User: My target is a DUF501 domain-containing protein from Actinomycetes.

Target sequence: MTEPITPEEREVVARQLGRPPRALRAVAHRCPCGQPDVVQTSPRLEDGTPFPTLYYLTCPRAGAAASRLESTGRMREWQADLGTDPELAAGYRAAHEAYLAERDALGELPTRTTAGGMPDRVKCLHALAAHALAAGPGVNPVGDRAVAEMGQWWANGPCVRTPEDDGRASTAGSASDRGAERGRSRAGDEERA

Starting minibinder: DTEEEIEKLYKEYIKKNPNEDPNMLPIFIDGEVIVFYGDGFSYDYDGSDEEALEKFKKLLKEQ

The two are predicted to dock like this:
């Protein structure tokens, strides 16, 4: 059971997305850097609209790694593998059913739509990687492939800076030589060369 | 092909609806939902691609 998202975690996710998140319920997975990288969303939006997507990949670095795989033709390749590898195909259908079971526990919807093209298509590696990270290895075999090939997206530093990270260069508090930039922007800290 | 046509219609929809979230967007059509993901374009729908396309065409014509 994932824990409800805290206000601090919601702020991190908003920075990752570049906008306020919708239907955010919980952090489903954390990057080795400590920041959220997958969130769980509610099965309904605030206005009651069904929202079949359960997991969303929020880390921009992980997202970029997934996009790289999509641009290299991995989706087409793995889609073809579903047609020639019956164990993979069966595992992928089981991933779809596991996704439905988790979503139904939060709120049943009148649709079997899940994510990423499951159970028969490979349509979005971001969505499949999000499922694999949230559920752990061995649940989504195509998502597991995606996560394995995305590499260590965290290796060059965190995807977002925390307020503590932004403030470390100015721990004295009186070093307001950069105050003109600091006073005007909520993002001026990242402009240093 | 059918997915490319759906992507073109999705881009038209986003242009007409600039206040919607283009990266994770549920759209209701005839009591069903299609969820679009703008990053790396894709969608989820509990039906065939052809059915999704036909429903989306109807939505855009009725707008």
């Amino acid at each position: 059971m994932t824990e409800p998202i805290t206000p601090e975690e919601r702020e991190v996710v908003a920075r990752q997305l570049g906008r306020p998140p919708r239907a955010l319920r919980a952090v489903a997975h954390r990057c080795p850097c400590g920041q959220p990288d997958v969130v769980q969303t509610s099965p309904r939006l605030e206005d009651g609209t069904p929202f079949p997507t359960l997991y969303y990949l929020t880390c921009p670095r992980a997202g970029a790694a997934a996009s790289r795989l999509e641009s290299t033709g991995r989706m087409r390749e793995w889609q073809a593998d579903l047609g020639t590898d019956p164990e993979l195909a069966a595992g992928y259908r089981a991933a779809h059913e596991a996704y439905l079971a988790e979503r139904d526990a939060l709120g049943e919807l009148p649709t079997r739509t899940t994510a990423g093209g499951m159970p028969d298509r490979v349509k979005c590696l971001h969505a499949l990687a999000a499922h694999a990270l949230a559920a752990g290895p061995g649940v989504n075999p195509v998502g597991d492939r995606a996560v394995a090939e995305m590499g260590q997206w965290w290796a060059n530093g965190p995807c977002v800076r925390t307020p503590e990270d932004d403030g470390r260069a100015s721990t004295a508090g009186s070093a307001s030589d950069r105050g003109a930039e600091r006073g005007r922007s909520r993002a001026g800290d990242e402009e240093r060369a | 092909d059918t997915e490319e046509e759906i992507e073109k219609l999705y881009k038209e929809y986003i242009k007409k609806n600039p206040n919607e979230d283009p990266n994770m967007l549920p759209i209701f059509i005839d009591g069903e939902v299609i969820v679009f993901y703008g990053d790396g374009f894709s969608y989820d729908y509990d039906g065939s691609d052809e059915e999704a396309l036909e429903k989306f065409k109807k939505l855009l014509k009725e707008q």

Expert: All structures and effects discussed here are computed predictions, with no experiment to confirm them.

User: Does binding survive the binder substitution D49F intact?

Expert: No, it is predicted to weaken. D49, in the binder's second helix, has no stable contact with the target, and the F49 variant cannot be placed reliably, so contacts do not explain the loss.

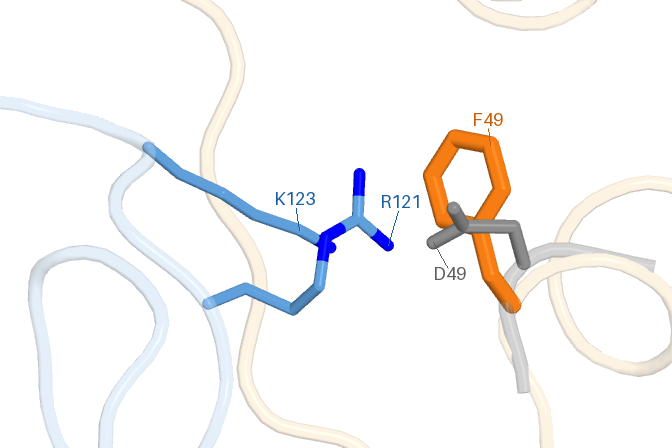
D49F overlaid on the earlier pose, with the old side chain gray, the new one orange, and target residues R121 and K123 blue. These views use one predicted model apiece and draw its polar contacts as dashes; some don't hold up in repeat predictions, and the text doesn't count them.

User: How does S42D alter the interaction?

Expert: The predicted interaction is greatly enhanced, and this variant becomes the working design. S42, on the binder's third strand, rests against target K123. Aspartate keeps that contact and adds a salt bridge, a plausible source of the gain. The binder also shifts: its D21 gains a hydrogen bond to target Y56 and its P26 meets target P52, while its D44 loses a hydrogen bond to the target's G116 backbone.

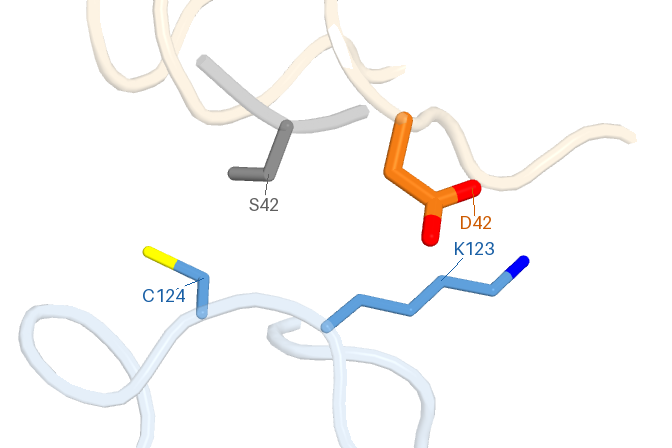
S42D with target K123 and C124.

User: I only have budget for variants that improve binding. Does D46N qualify?

Expert: It doesn't; predicted binding drops sharply. D46, in a binder loop, hydrogen-bonds to target T111 and T113, whereas asparagine only grazes T113 in a shifted pose. The two side chains are similar in size, which suggests that the threonines favor a charged hydrogen-bond acceptor.

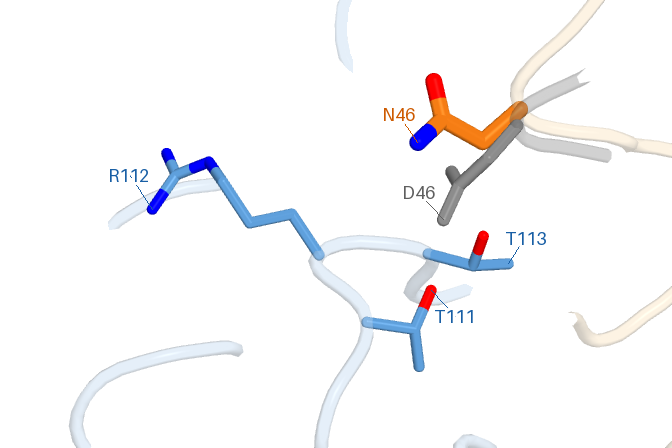
D46N with target T111, R112 and T113.

User: Should D44P bind worse than the working design?

Expert: Yes, it is expected to bind far worse. D44, on the binder's third strand, hydrogen-bonds to the target's G117 backbone and pairs with target K123. The variant has no dependable pose. Proline removes the carboxylate behind both contacts and may also distort the strand.

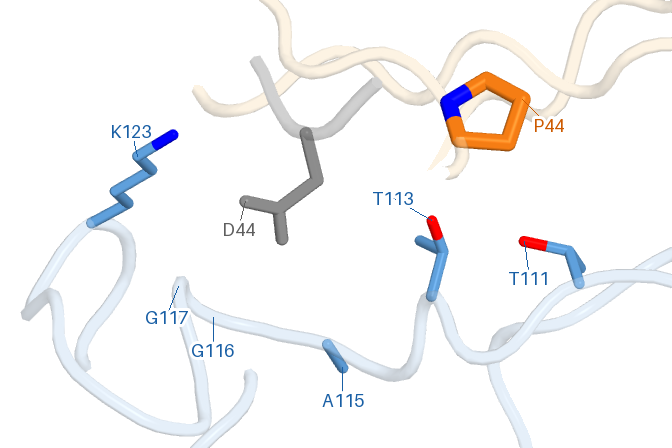
D44P overlaid on the earlier pose, near target G116, G117 and K123.

User: Is P26Y likely to gain or lose affinity?

Expert: It is predicted to lose a great deal. P26, on the binder's first strand, nestles against target F51, P52 and T53. With tyrosine, the binder's placement becomes uncertain, perhaps because the large ring cannot fit where compact proline does.

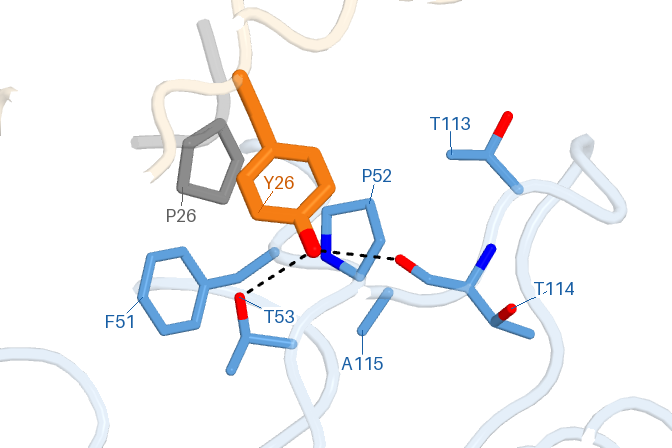
P26Y with target F51, P52 and T53.

User: Does binding survive N19L and V33P together?

Expert: No, modelled binding weakens severely, and no reliable pose emerges. The binder's loop residue N19 only brushes target R19, while its V33, on the second strand, lies against target P52. Proline may disrupt that strand, but the two effects cannot be separated.

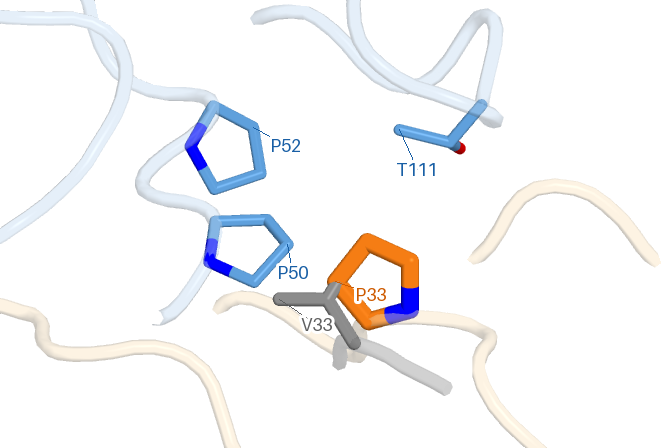
V33P with target P50, P52 and T111.

User: State how Y37F alters the interaction.

Expert: The computed interaction is greatly diminished. Y37, on the binder's second strand, contacts target A115, G116, K123 and C124 and hydrogen-bonds to the G116 backbone. Phenylalanine lacks only the hydroxyl yet gives no convincing pose, so that hydrogen bond appears important.

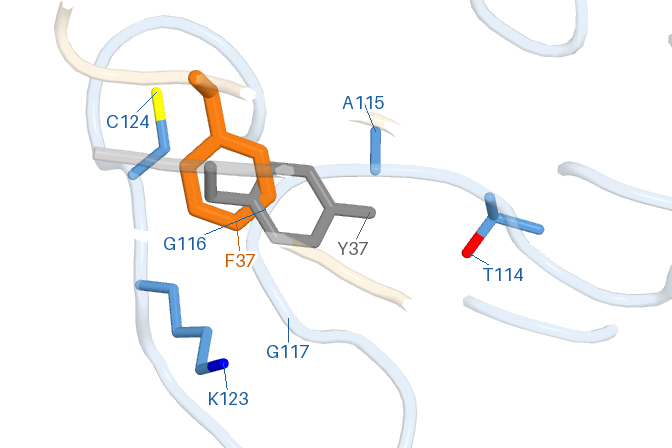
Y37F with target A115, G116, K123 and C124.

User: Does F28E qualify for my budget?

Expert: It qualifies; predicted binding goes up, and F28E joins the working design. F28, on the binder's first strand, touches target T49 and P50, and glutamate keeps only P50. Elsewhere, target R22 trades a salt bridge with binder E20 for one with binder D21 and gains a hydrogen bond to the binder's N23 backbone, while binder P26 leaves target P52. The benefit may come from this rearrangement.

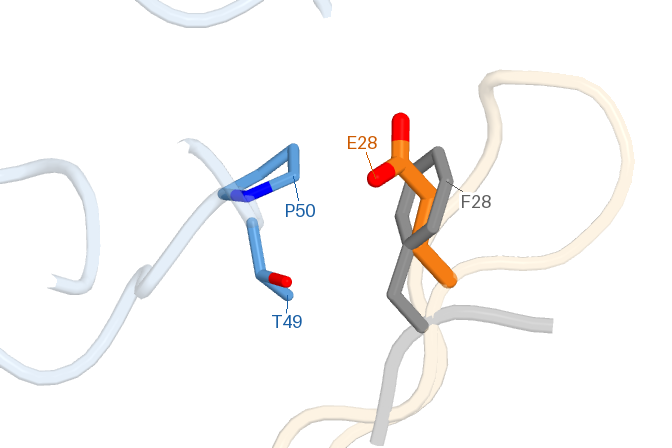
F28E with target T49 and P50.

User: Should D46A bind worse than the working design?

Expert: Yes, far worse in the prediction, with no settled pose. Binder D46 hydrogen-bonds to target T111 and T113 and to the backbone of target R112 and T113. Alanine's methyl group can make none of those bonds, which probably explains the loss.

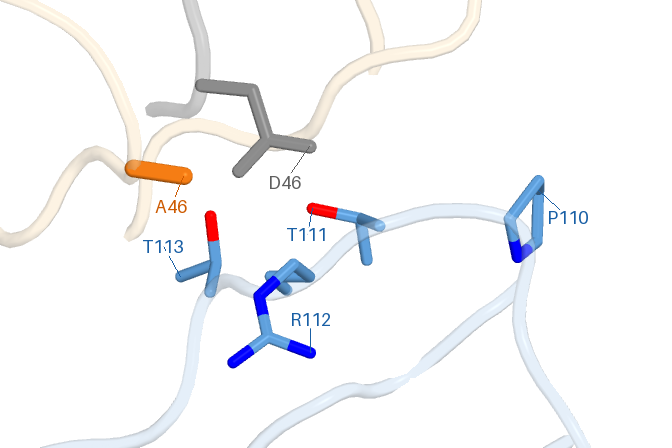
D46A with target T111, R112 and T113.

User: Assess whether M24F with P26A is likely to gain or lose affinity.

Expert: A large loss is predicted. On the binder's first strand, M24 contacts target Y56, H126 and A127 and hydrogen-bonds through its backbone to target R22, while P26 contacts target L45, T49 and F51. The variant cannot be positioned with confidence. A rigid ring may crowd one site, or alanine may underfill the other, but neither substitution is isolated.

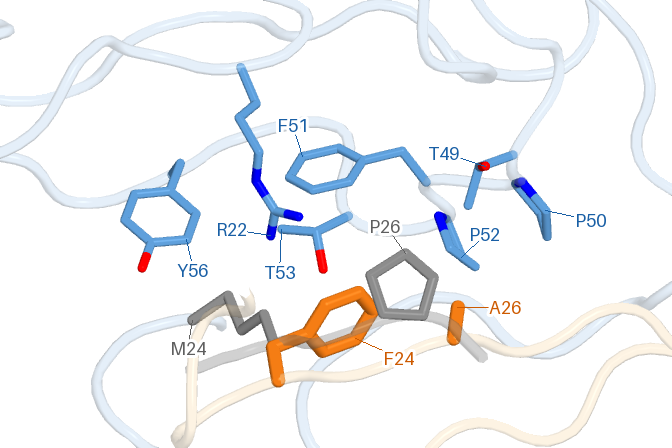
M24F and P26A with target R22, T49, F51 and Y56.

User: Does binding survive V33Q intact?

Expert: No, it is expected to weaken greatly. Binder V33 sits against target P50, P52 and T111, and glutamine leaves the pose unresolved. A longer, polar side chain seems poorly suited to the two nonpolar proline rings.

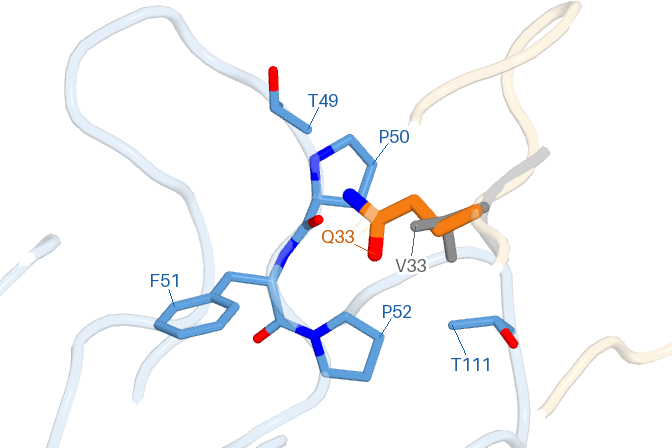
V33Q overlaid on the earlier pose, near target P50, P52 and T111.

User: How do D39Y and G40S together alter the interaction?

Expert: The modelled interaction is enhanced, and both enter the working design. Neither original residue in this binder loop has a lasting target contact. Now Y39 leans on target H126, and S40 hydrogen-bonds to target E70. Either or both may supply the gain, which comes although binder N23 loses its bond to target R22, binder M24 its contact with target H126, and binder D42 its salt bridge to target K123.

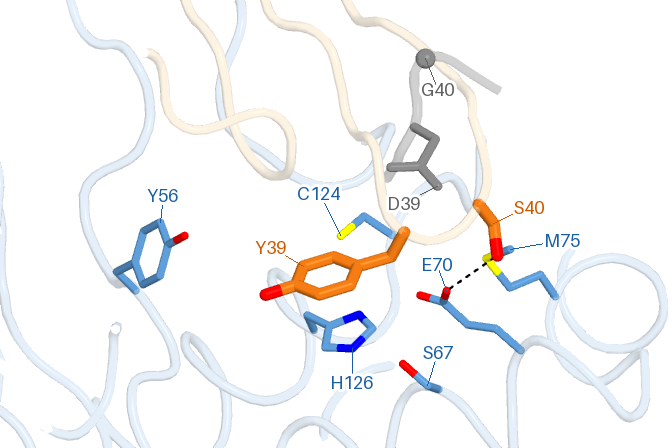
D39Y and G40S near target E70 and H126, with the old binder overlaid on the new pose.

User: Does D46Y earn a place in my budget?

Expert: It doesn't; predicted binding falls steeply. Binder D46 hydrogen-bonds to target T111 and T113, and tyrosine yields no trustworthy pose. As with asparagine and alanine, the missing carboxylate is the likely cause.

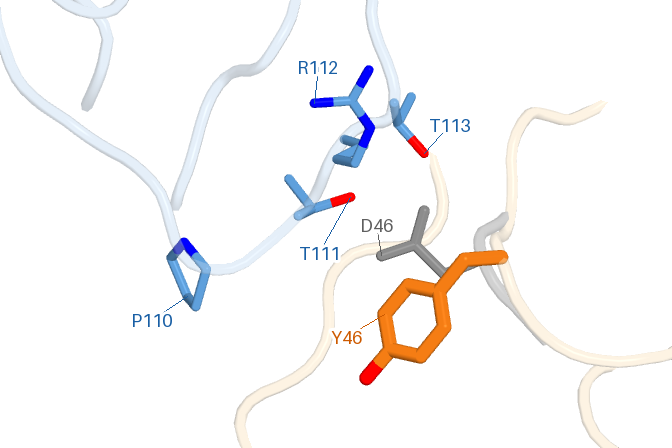
D46Y overlaid on the earlier pose, near target T111, R112 and T113.

User: Should N23P bind worse than the working design?

Expert: Yes, it is predicted to bind much worse. N23, in a binder loop, only skims target Y56. Proline contacts target H126, and binder D42 gains salt bridges to target R121 and K123. However, binder D21 loses its packing and salt bridge with target R19 and its hydrogen bond to target Y56. Proline may bend the loop in a way that costs more than the new contacts return.

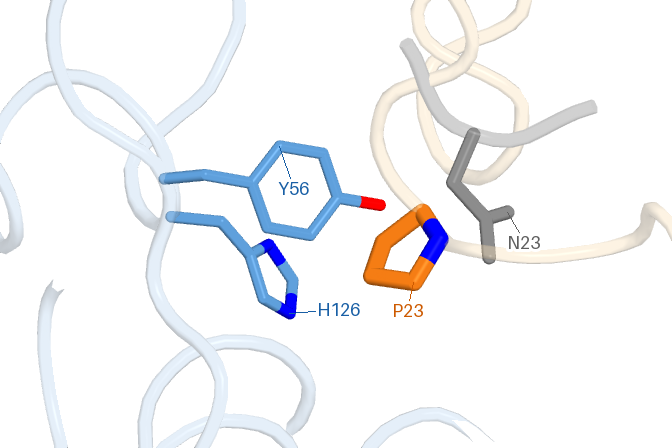
N23P with target Y56 and H126.

User: Is V33M likely to gain or lose affinity?

Expert: It is expected to lose affinity. Methionine keeps valine's contacts with target P50 and P52 but not T111. Binder V35 loses target P52, and binder P26 exchanges target L45 and T49 for P52. The longer side chain seems to unsettle the neighboring packing even though it is nonpolar.

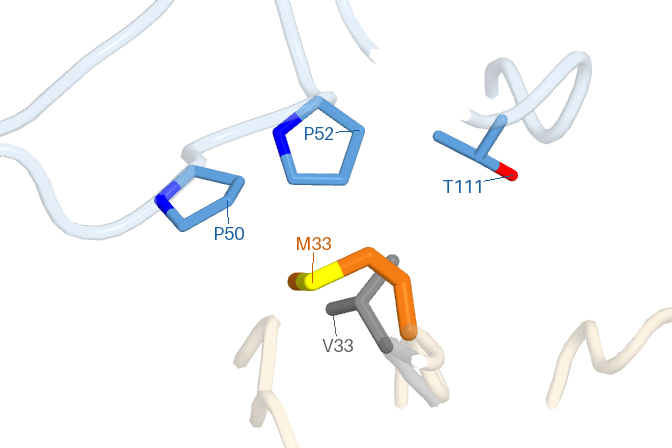
V33M with target P50, P52 and T111.

User: Does binding survive M24I intact?

Expert: Yes, and it is predicted to improve, so M24I is kept. Isoleucine retains the backbone hydrogen bond to target R22 and the contacts with target T53 and Y56, but drops F51. Target R19 gains a hydrogen bond to the binder's E20 backbone and loses its salt bridge with binder D21. These contacts offer no clear explanation, though beta-branched isoleucine may steady the strand.

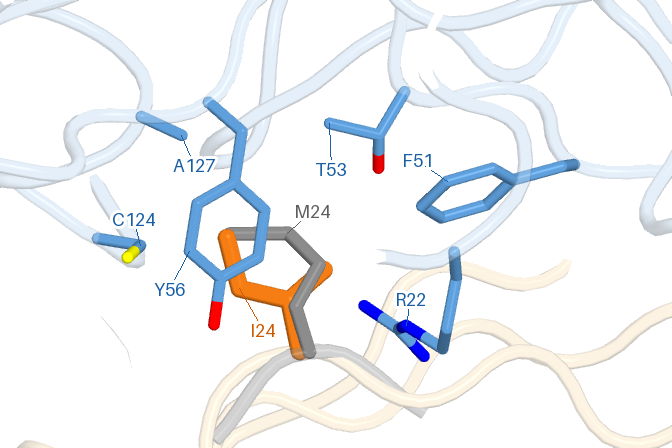
M24I with target R22, F51, T53 and Y56.

User: Which design is best overall, and what does this target want from a binder?

Expert: The best carries M24I, F28E, D39Y, G40S and S42D. It has a confidently modelled interface and is predicted to bind far better than the start.

Its sequence: DTEEEIEKLYKEYIKKNPNEDPNILPIEIDGEVIVFYGYSFDYDYDGSDEEALEKFKKLLKEQ

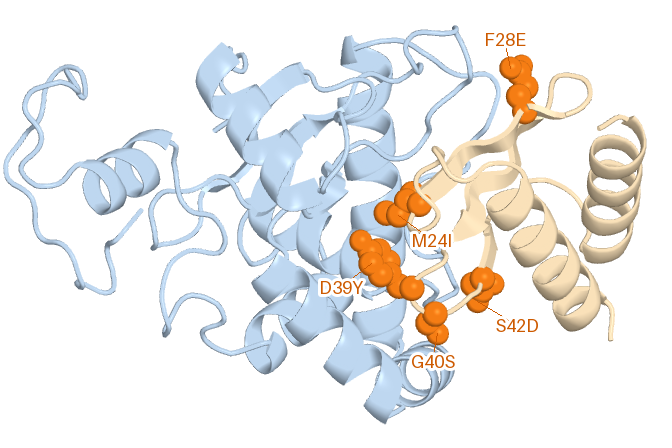
The final complex, with the target pale blue, the binder pale orange, and side chains that differ from the start as orange spheres.

The predictions favor aspartates at binder position 46, for target T111 and T113, and at 44, for target K123 and the G117 backbone. Aspartate at 42 also helps beside K123, although its salt bridge does not persist. Binder Y37 appears to need its hydroxyl for the target's G116 backbone, and binder Y39 and S40 are favored as a pair.

Along the target's surface from L45 to Y56, the predictions prefer compact nonpolar side chains: the binder's I24, P26 and V33. Nearby, binder position 28 does better with glutamate than phenylalanine, and binder D21 engages target R19, R22 and Y56. The predictions argue against removing the carboxylate at binder position 46, placing tyrosine at 26 or phenylalanine at 49, lengthening the side chain at 33, and introducing proline at 23, 44 or possibly 33.